Q: A glutamate on a helix of our target, thioredoxin, is surrounded by side chains from all three CDR loops of a nanobody binder.

The target sequence is: MATIDVTEDTFEQTVTTDGIVIVDAWASWCGPCRAFAPTFEKASENHTDVVFAKLDTEANQGLSAALQIQSIPTLMIFREGILVYREAGALPAAALEDLIGQVKGLDMEDVKRQVAEQNNNN

The starting nanobody is: QWQLVESGGGLVQAGGSLRLSCTASGFTSDIVSMGWYRQTAGNEREWVAFIINNVIKLYADSVKGRFTISRDNAKNTVYLQMNSLKPEDTAVYYCAARRAGRREYSWGQGTPVTVSS

Predicted structure:
């Protein structure tokens, strides 16, 4: 109930903010996605300072392709618009809580410096 | 203090091509999203294409298959290759960028594109 839906038309605006955004890529036919959904919803209720976004890969096939999603569920986390986590697979609730804590604890000046160094090398 | 500088607009016949460019000057390398909006008279700006985190390329449905967004080896510069142009692509095209941790877009001054039938 605290989650939002994201589409191709809203994706850029949703994930490039000044906060933390967690994207759960899912589909209704995906059993592990359905099993993970209550965990994702509960986390959204525990972290009202974080945006929890659901990406229906069947309804947004172009976006899914652009994100190179090859398996679901896939979890992506953006902080301050920077993609800081991306892994396929569902997480148990304790692991998801730990991951959110780690993202909140990131030294964002260091992250931005690393991104700048990567851009200079390419 | 910093700015987005667009170029490449102009007049072209339907079916033709144009290449827009946008360079961010005075910026650090912490741009998380860079791309293009366009605006026709009497309407709100609408998004066209974006590169997010230098790797995720998104296109509005109206331009998919015809427009390609890319980044060259120069830092903080993006291009919009516009092929198979239609009169409905006529608009002022604005470069837009967002830096890490900022809520607002930074905007270029716009470059007009006119596609004649």
């Amino acid at each position: 109930m605290a989650t939002i839906d994201v589409t191709e038309d809203t994706f850029e605006q949703t994930v490039t903010t000044d906060g933390i955004v967690i994207v759960d890529a899912w589909a209704s036919w995906c059993g592990p996605c359905r099993a993970f959904a209550p965990t994702f919803e509960k986390a959204s209720e525990n972290h009202t300072d974080v945006v929890f976004a659901k990406l229906d890969t069947e309804a947004n096939q172009g976006l899914s392709a652009a994100l190179q999603i090859q398996s679901i569920p896939t979890l992506m986390i953006f902080r301050e618009g920077i993609l800081v986590y991306r892994e396929a697979g569902a997480l148990p609730a304790a692991a998801l809580e730990d991951l959110i804590g780690q993202v909140k604890g990131l030294d964002m000046e260091d992250v931005k410096r690393q991104v700048a160094e990567q851009n200079n090398n390419n | 203090q910093w700015q987005l500088v667009e170029s490449g607009g102009g007049l072209v016949q339907a079916g033709g091509s144009l290449r827009l460019s946008c360079t961010a000057s005075g910026f650090t390398s912490d741009i998380v999203s860079m791309g293009w909006y366009r605006q026709t008279a009497g309407n709100e700006r609408e998004w066209v294409a974006f590169i997010i985190n230098n790797v995720i390329k998104l296109y509005a449905d109206s331009v998919k298959g015809r427009f390609t967004i890319s980044r060259d080896n120069a830092k903080n510069t993006v291009y919009l290759q516009m092929n198979s142009l239609k009169p409905e692509d006529t608009a002022v095209y604005y470069c837009a960028a967002r830096r890490a941790g900022r809520r607002e877009y930074s905007w270029g001054q716009g470059t007009p594109v006119t596609v004649s039938s």

What does the interface look like around that glutamate?

A: It is target E12, counting sequentially along each chain, with no antibody numbering scheme. Binder S33 and Y105 hydrogen-bond to it, while F50 and I52 lie against it. The site extends to target E8 and F11, the loop carrying T16 and D18, and the stretch from E80 to L83. All structures and binding effects here are computed estimates, untested by experiment.

Q: Call the best design so far the template. Binder V55, in CDR2, has no steady target contact. Does the V55D mutant bind more tightly or more loosely?

A: More tightly, by prediction, so it becomes the template. D55 has no lasting contact either. Elsewhere, binder R98 gains a hydrogen bond to the backbone of target Q13, and binder V32 leaves target I82. These shifts do not clearly explain the gain.

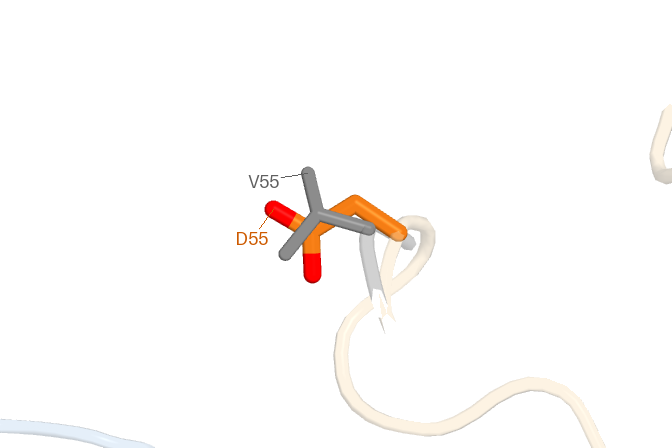
V55D is shown with the old side chain gray and the new one orange; target residues, blue in close-ups, are too distant to appear here. Here and below, any dashes link polar atoms that lie close in one sampled model; the text goes by what most predictions agree on, which may be fewer bonds.

Q: Binder R98, in CDR3, rests on target T16 and hydrogen-bonds to its side chain and the backbones of Q13 and T16. Is R98Q favourable for binding?

A: No, it is predicted to be unfavourable. Glutamine keeps the T16 contacts but drops the Q13 bond, and binder W47 loses a hydrogen bond to target D9. A positive charge may matter beside this acidic surface.

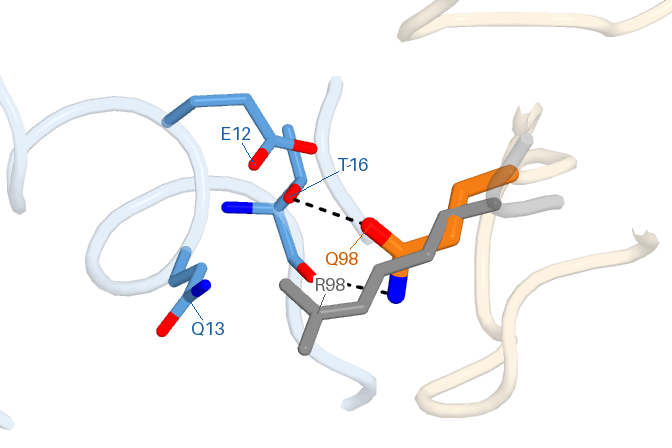
R98Q is shown with target E12, Q13 and T16.

Q: Binder A100, also in CDR3, sits against target E80, I82 and K112. Would binding suffer with A100E?

A: Yes, modelled binding suffers badly. Glutamate still touches I82 and K112, but the backbone hydrogen bond between binder G101 and target E80 disappears, as does binder W47's bond to target D9. A larger, acidic group near E80 probably pushes the loop away.

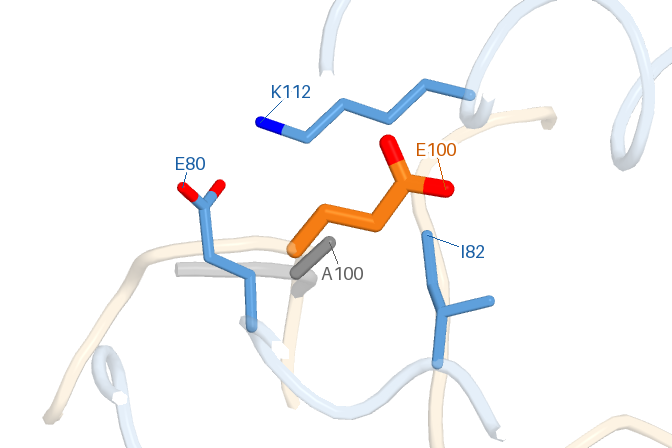
A100E is shown with target E80, I82 and K112.

Q: Binder F50, in CDR2, leans on target E12. If we make F50S, do we lose affinity?

A: No, predicted affinity is about the same, and the template keeps F50. Serine still touches E12. Binder L58 gains contact with target E8 and L63, and the backbone of binder Y59 bonds to E8, perhaps offsetting the missing ring and W47's lost bond to target D9.

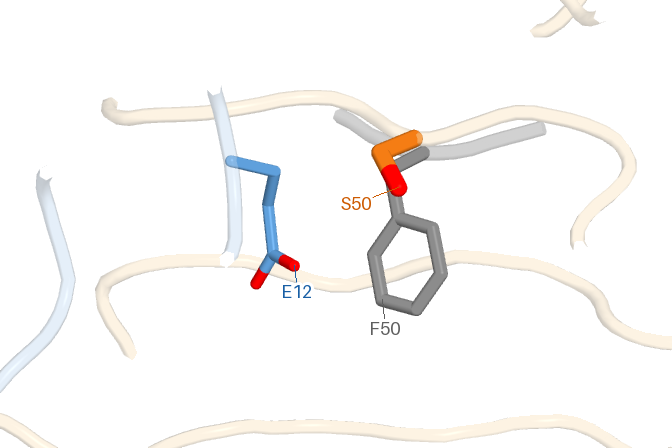
F50S is shown beside target E12.

Q: Return to binder A100, against target E80, I82 and K112. What does A100R do to complex formation?

A: Complex formation is predicted to be strongly disfavoured. The mutant has no reliable placement on the target, so its contacts are unknown. Arginine may be too long for this spot, and target K112 could repel it.

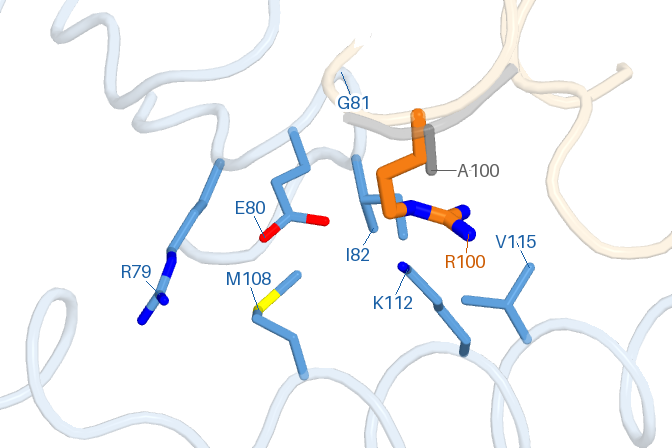
A100R is laid onto the template's pose, among target residues including E80, I82 and K112.

Q: Binder I52, in CDR2, nestles against target F11 and E12. Is binding tighter or looser with I52Q?

A: Far looser, in the prediction, and no convincing arrangement of the complex emerges. Isoleucine presumably gives the F11 ring a nonpolar partner that a polar amide cannot replace.

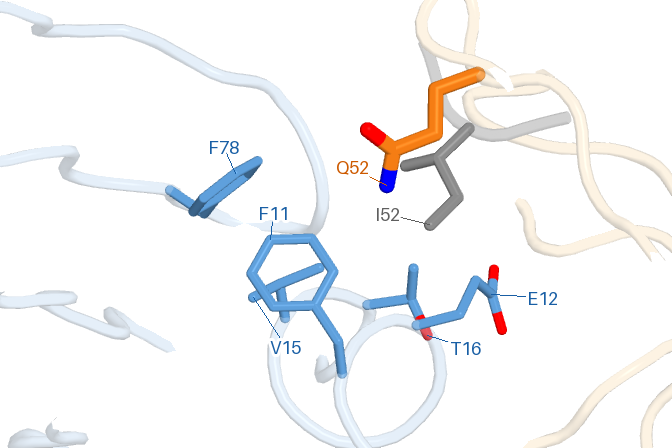
I52Q is shown with target F11, E12, V15, T16 and F78.

Q: Binder V32, in CDR1, touches target T16 and G81. Is V32H a favourable mutation?

A: No, it is computed to be highly unfavourable, and the binding geometry becomes uncertain. Valine fits between two target loops, where a wider, more polar ring probably cannot.

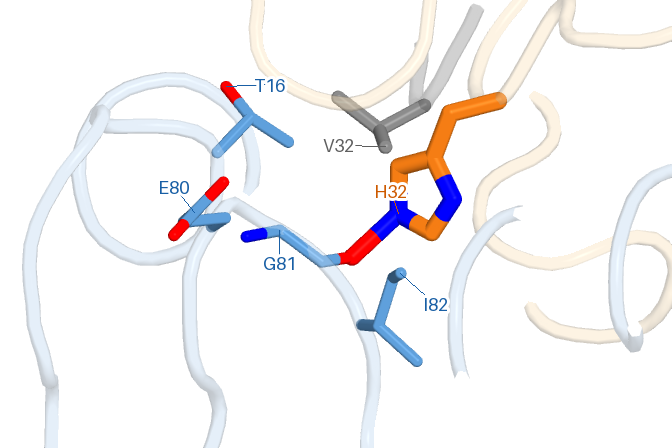
V32H is shown with target T16, E80, G81 and I82.

Q: If binder I52, on target F11 and E12, underwent I52D instead, would binding suffer?

A: Yes, it is expected to suffer severely, with no trustworthy pose to inspect. Aspartate would remove the nonpolar cover from F11 and put a negative charge beside E12. Together with I52Q, this suggests the position needs a hydrophobic side chain.

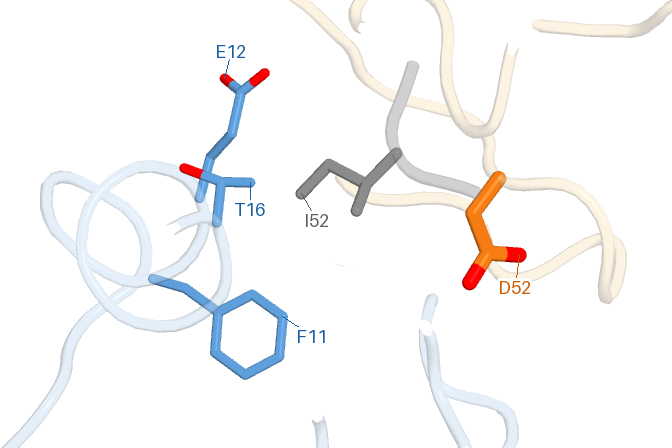
I52D is shown with target F11, E12 and T16.

Q: Binder N53, in CDR2, hydrogen-bonds to the backbone of target G81 and L83. Does N53Y cost affinity?

A: Yes, predicted affinity falls steeply, and the mutant cannot be placed with confidence. Asparagine's small amide can both donate to and accept from an exposed backbone, a geometry that bulky tyrosine is unlikely to reproduce.

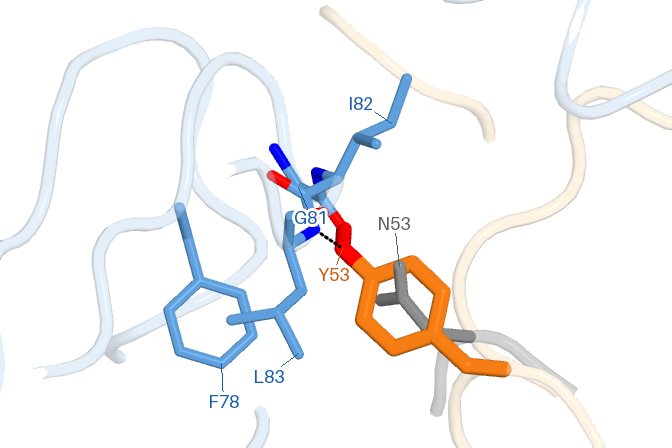
N53Y is shown with target F78, G81, I82 and L83.

Q: N53V puts a smaller side chain where the binder's amide meets that same target backbone. What is the forecast for complex formation?

A: It is predicted to be heavily disfavoured, again without a dependable pose. Valine is close to asparagine in size but its side chain cannot hydrogen-bond, so losing the amide is the likely problem in both mutants.

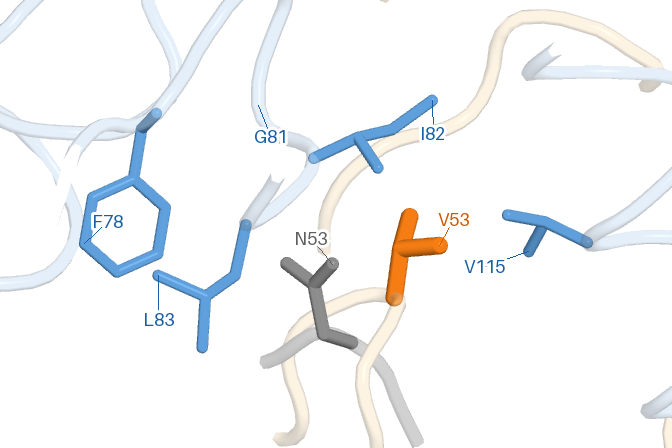
N53V is shown with target F78, G81, I82, L83 and V115.

Q: Binder L58, in CDR2, contacts target F11. Does the L58N mutant hold the target more tightly or more loosely than the template?

A: Much more loosely, as modelled. Asparagine leaves F11, touches target E8 and L63, and bonds to the E8 backbone. Binder W47 loses target D9 altogether, and binder R98 loses its bond to target Q13. The new polar contact apparently cannot repay the loss of a hydrophobic side chain.

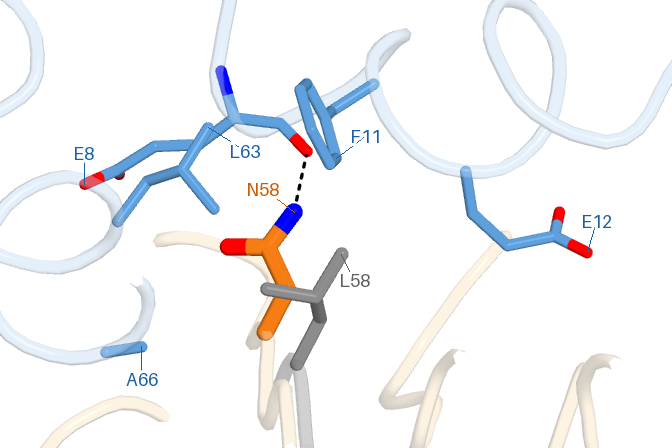
L58N is shown with target E8, F11, E12, L63 and A66.

Q: The ring of binder F50 lies on target E12. Is F50Y favourable?

A: No, the prediction is unfavourable. Tyrosine stays on E12, and binder L58 gains contact with target L63, so the contacts do not explain the decline. Since serine is tolerated, the trouble may be fitting a hydroxyl at the ring's far end.

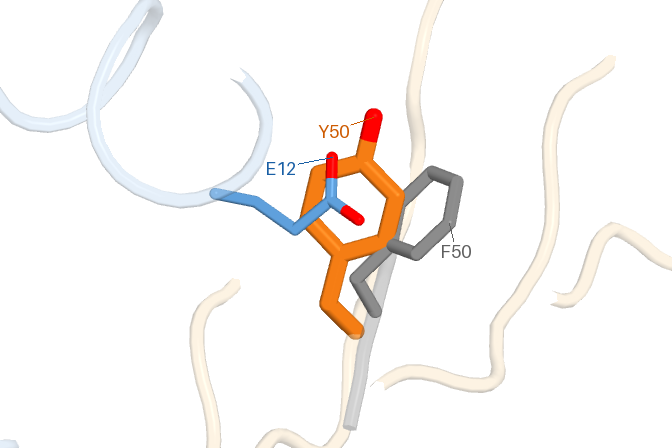
F50Y is shown beside target E12.

Q: Binder I56, in CDR2, meets L67 on a target helix. Would I56L harm binding?

A: Yes, predicted binding suffers. Leucine reaches target F11 and A66 as well as L67, and binder L58 picks up target L63, while binder W47 loses its bond to target D9. Touching more residues need not mean fitting better, and the altered branching may shift the binder.

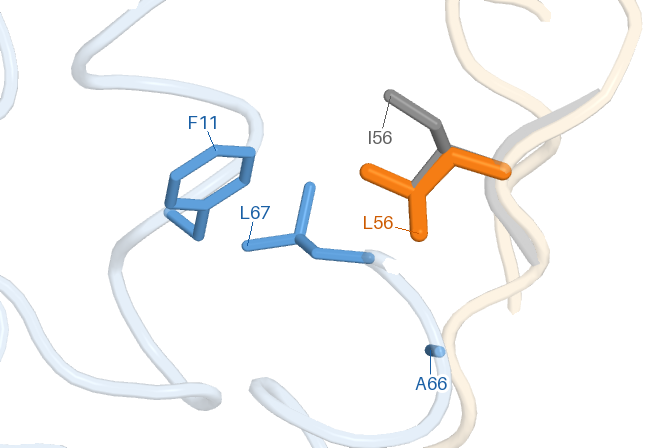
I56L is shown with target F11, A66 and L67.

Q: Binder R102, in CDR3, only grazes target T16, T17 and D18. Do we lose affinity with R102G?

A: Yes, computed affinity falls. Glycine remains at the fringe of the same residues. Binder V32 loses target T16, while the backbone of binder S29 gains a bond to target N119. Glycine may loosen the loop, and it removes a charge that could attract D18 from a distance.

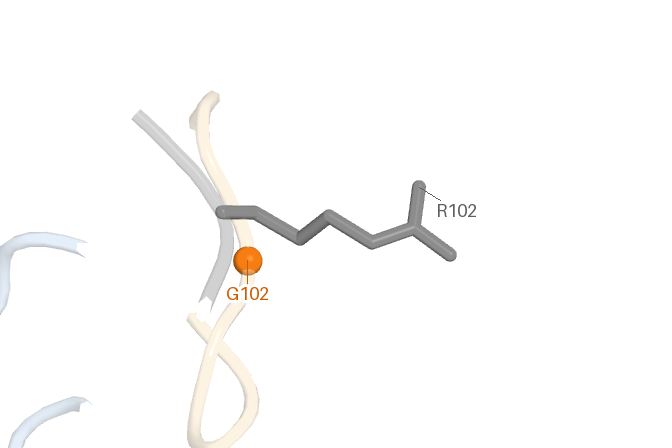
R102G is shown with no target residue near enough to draw.

Q: Take binder L58 again, resting on target F11. How does L58I affect complex formation?

A: Complex formation is predicted to be favoured, and L58I joins V55D in the template. Isoleucine trades F11 for target E8. The backbone of binder S29 bonds to target N119, and binder N73 reaches target N122, although the bonds from binder W47 to target D9 and binder R98 to target Q13 go. A side chain that stays hydrophobic but branches nearer the backbone may sit better on this helix.

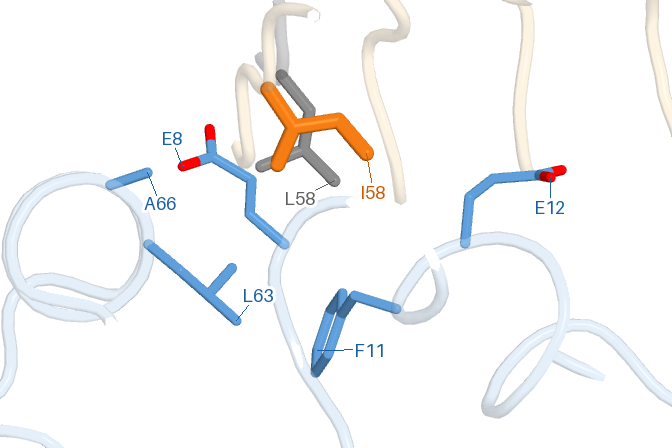
L58I is shown with target E8, F11, E12, L63 and A66.

Q: In this template, binder R98 forms a salt bridge with target E12, and touches and hydrogen-bonds to T16. Does R98H tighten or loosen binding?

A: It loosens predicted binding greatly. Histidine hydrogen-bonds to E12 and T16, but the salt bridge is gone. Binder I58 and N73 lose target E8 and N122 respectively, though binder W47 regains its bond to target D9. A short, mostly neutral ring seems a poor substitute for a long, positive side chain.

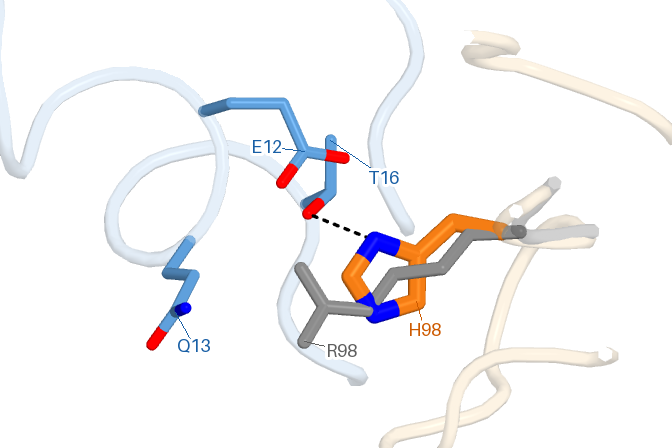
R98H is shown with target E12, Q13 and T16.

Q: Binder S33, in CDR1, lies against target E12 and hydrogen-bonds to it. Is S33K a favourable change?

A: No, it is predicted to be very unfavourable, leaving no credible bound arrangement. Lysine complements the charge of E12, but probably has no room among the binder side chains already gathered there.

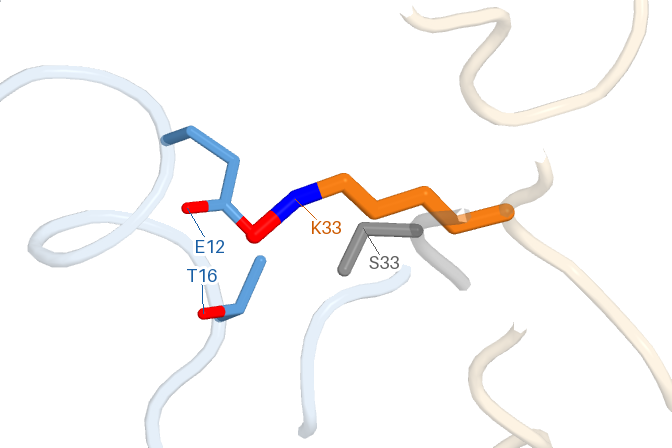
S33K is shown with target E12 and T16.

Q: Binder R98 bridges to target E12 and bonds to T16. If R98K were made, would binding suffer?

A: No, binding is predicted to improve, and R98K enters the template. Lysine rests on T16 and hydrogen-bonds to its side chain and backbone. The E12 salt bridge goes, as does binder S29's bond to target N119, so that bridge looks dispensable. Given the glutamine and histidine results, the position seems to prefer a flexible, positive side chain, with lysine perhaps fitting T16 best.

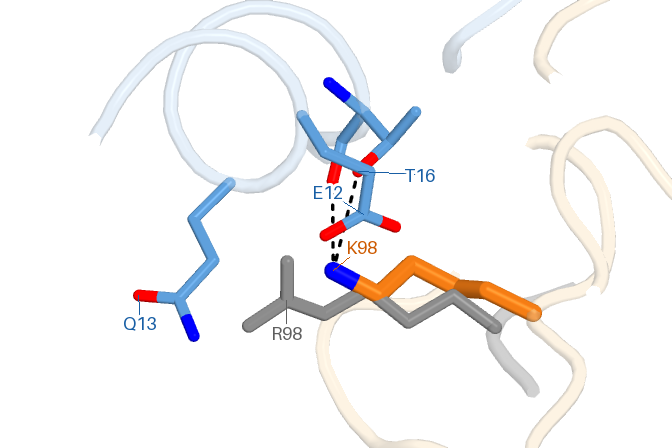
R98K is shown with target E12, Q13 and T16.

Q: Binder A100 now touches just target I82. If we make A100Y, is affinity lost?

A: Yes, expected affinity drops. Tyrosine keeps I82 and adds target K112, so the contacts give no clear cause. Glutamate, arginine and tyrosine all trail alanine, which suggests that a small side chain suits this spot.

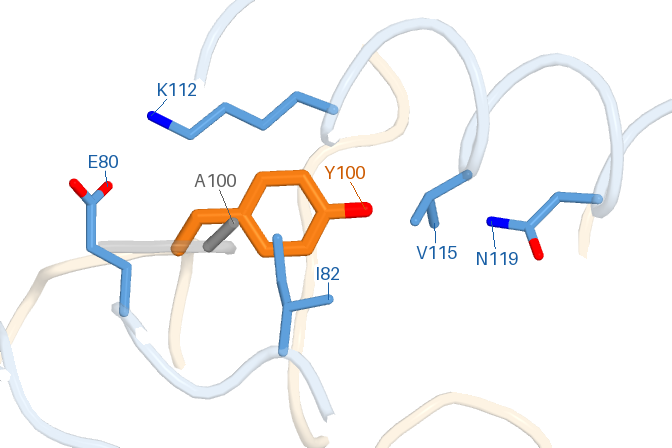
A100Y is shown with target E80, I82, K112, V115 and N119.

Q: Which design is best overall?

A: The one carrying V55D, L58I and R98K. It is predicted to bind far better than the starting nanobody, with a confidently modelled interface.

Its sequence is: QWQLVESGGGLVQAGGSLRLSCTASGFTSDIVSMGWYRQTAGNEREWVAFIINNDIKIYADSVKGRFTISRDNAKNTVYLQMNSLKPEDTAVYYCAAKRAGRREYSWGQGTPVTVSS

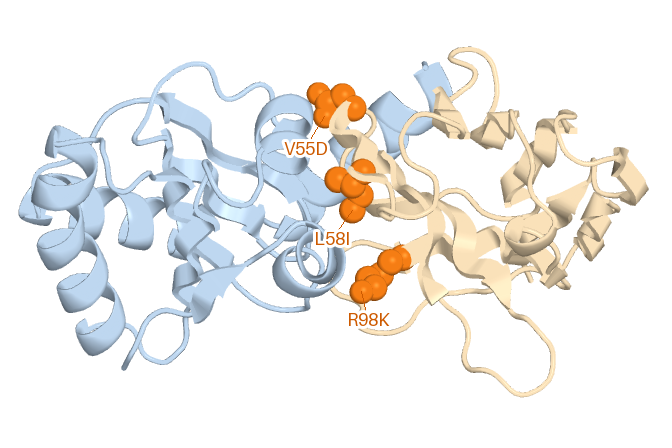
The final complex shows the target in pale blue, the binder in pale orange and the mutated side chains as orange spheres.

Q: What does this target want from a binder?

A: The predictions favour a close fit around target F11 and E12, with a small hydrogen-bonding serine at binder position 33 and a hydrophobic isoleucine at 52. They favour an amide at 53 for the backbone of target G81 and L83, and compact nonpolar residues at binder 32 and 100. Isoleucine is preferred over leucine at 56 and 58. Position 98 does best with lysine against target T16, while the periphery prefers aspartate to valine at 55 and arginine to glycine at 102. Position 50 accepts phenylalanine or serine.

Binder Y105 also bonds to target E12, and binder K64 and R103 form salt bridges with target E8 and D18, though no mutant tests their worth.

The predictions argue against extra bulk at binder 32, 33 and 100, polar replacements at 52 and 58, tyrosine at 50, and giving up the amide at 53 or the positive charge at 98.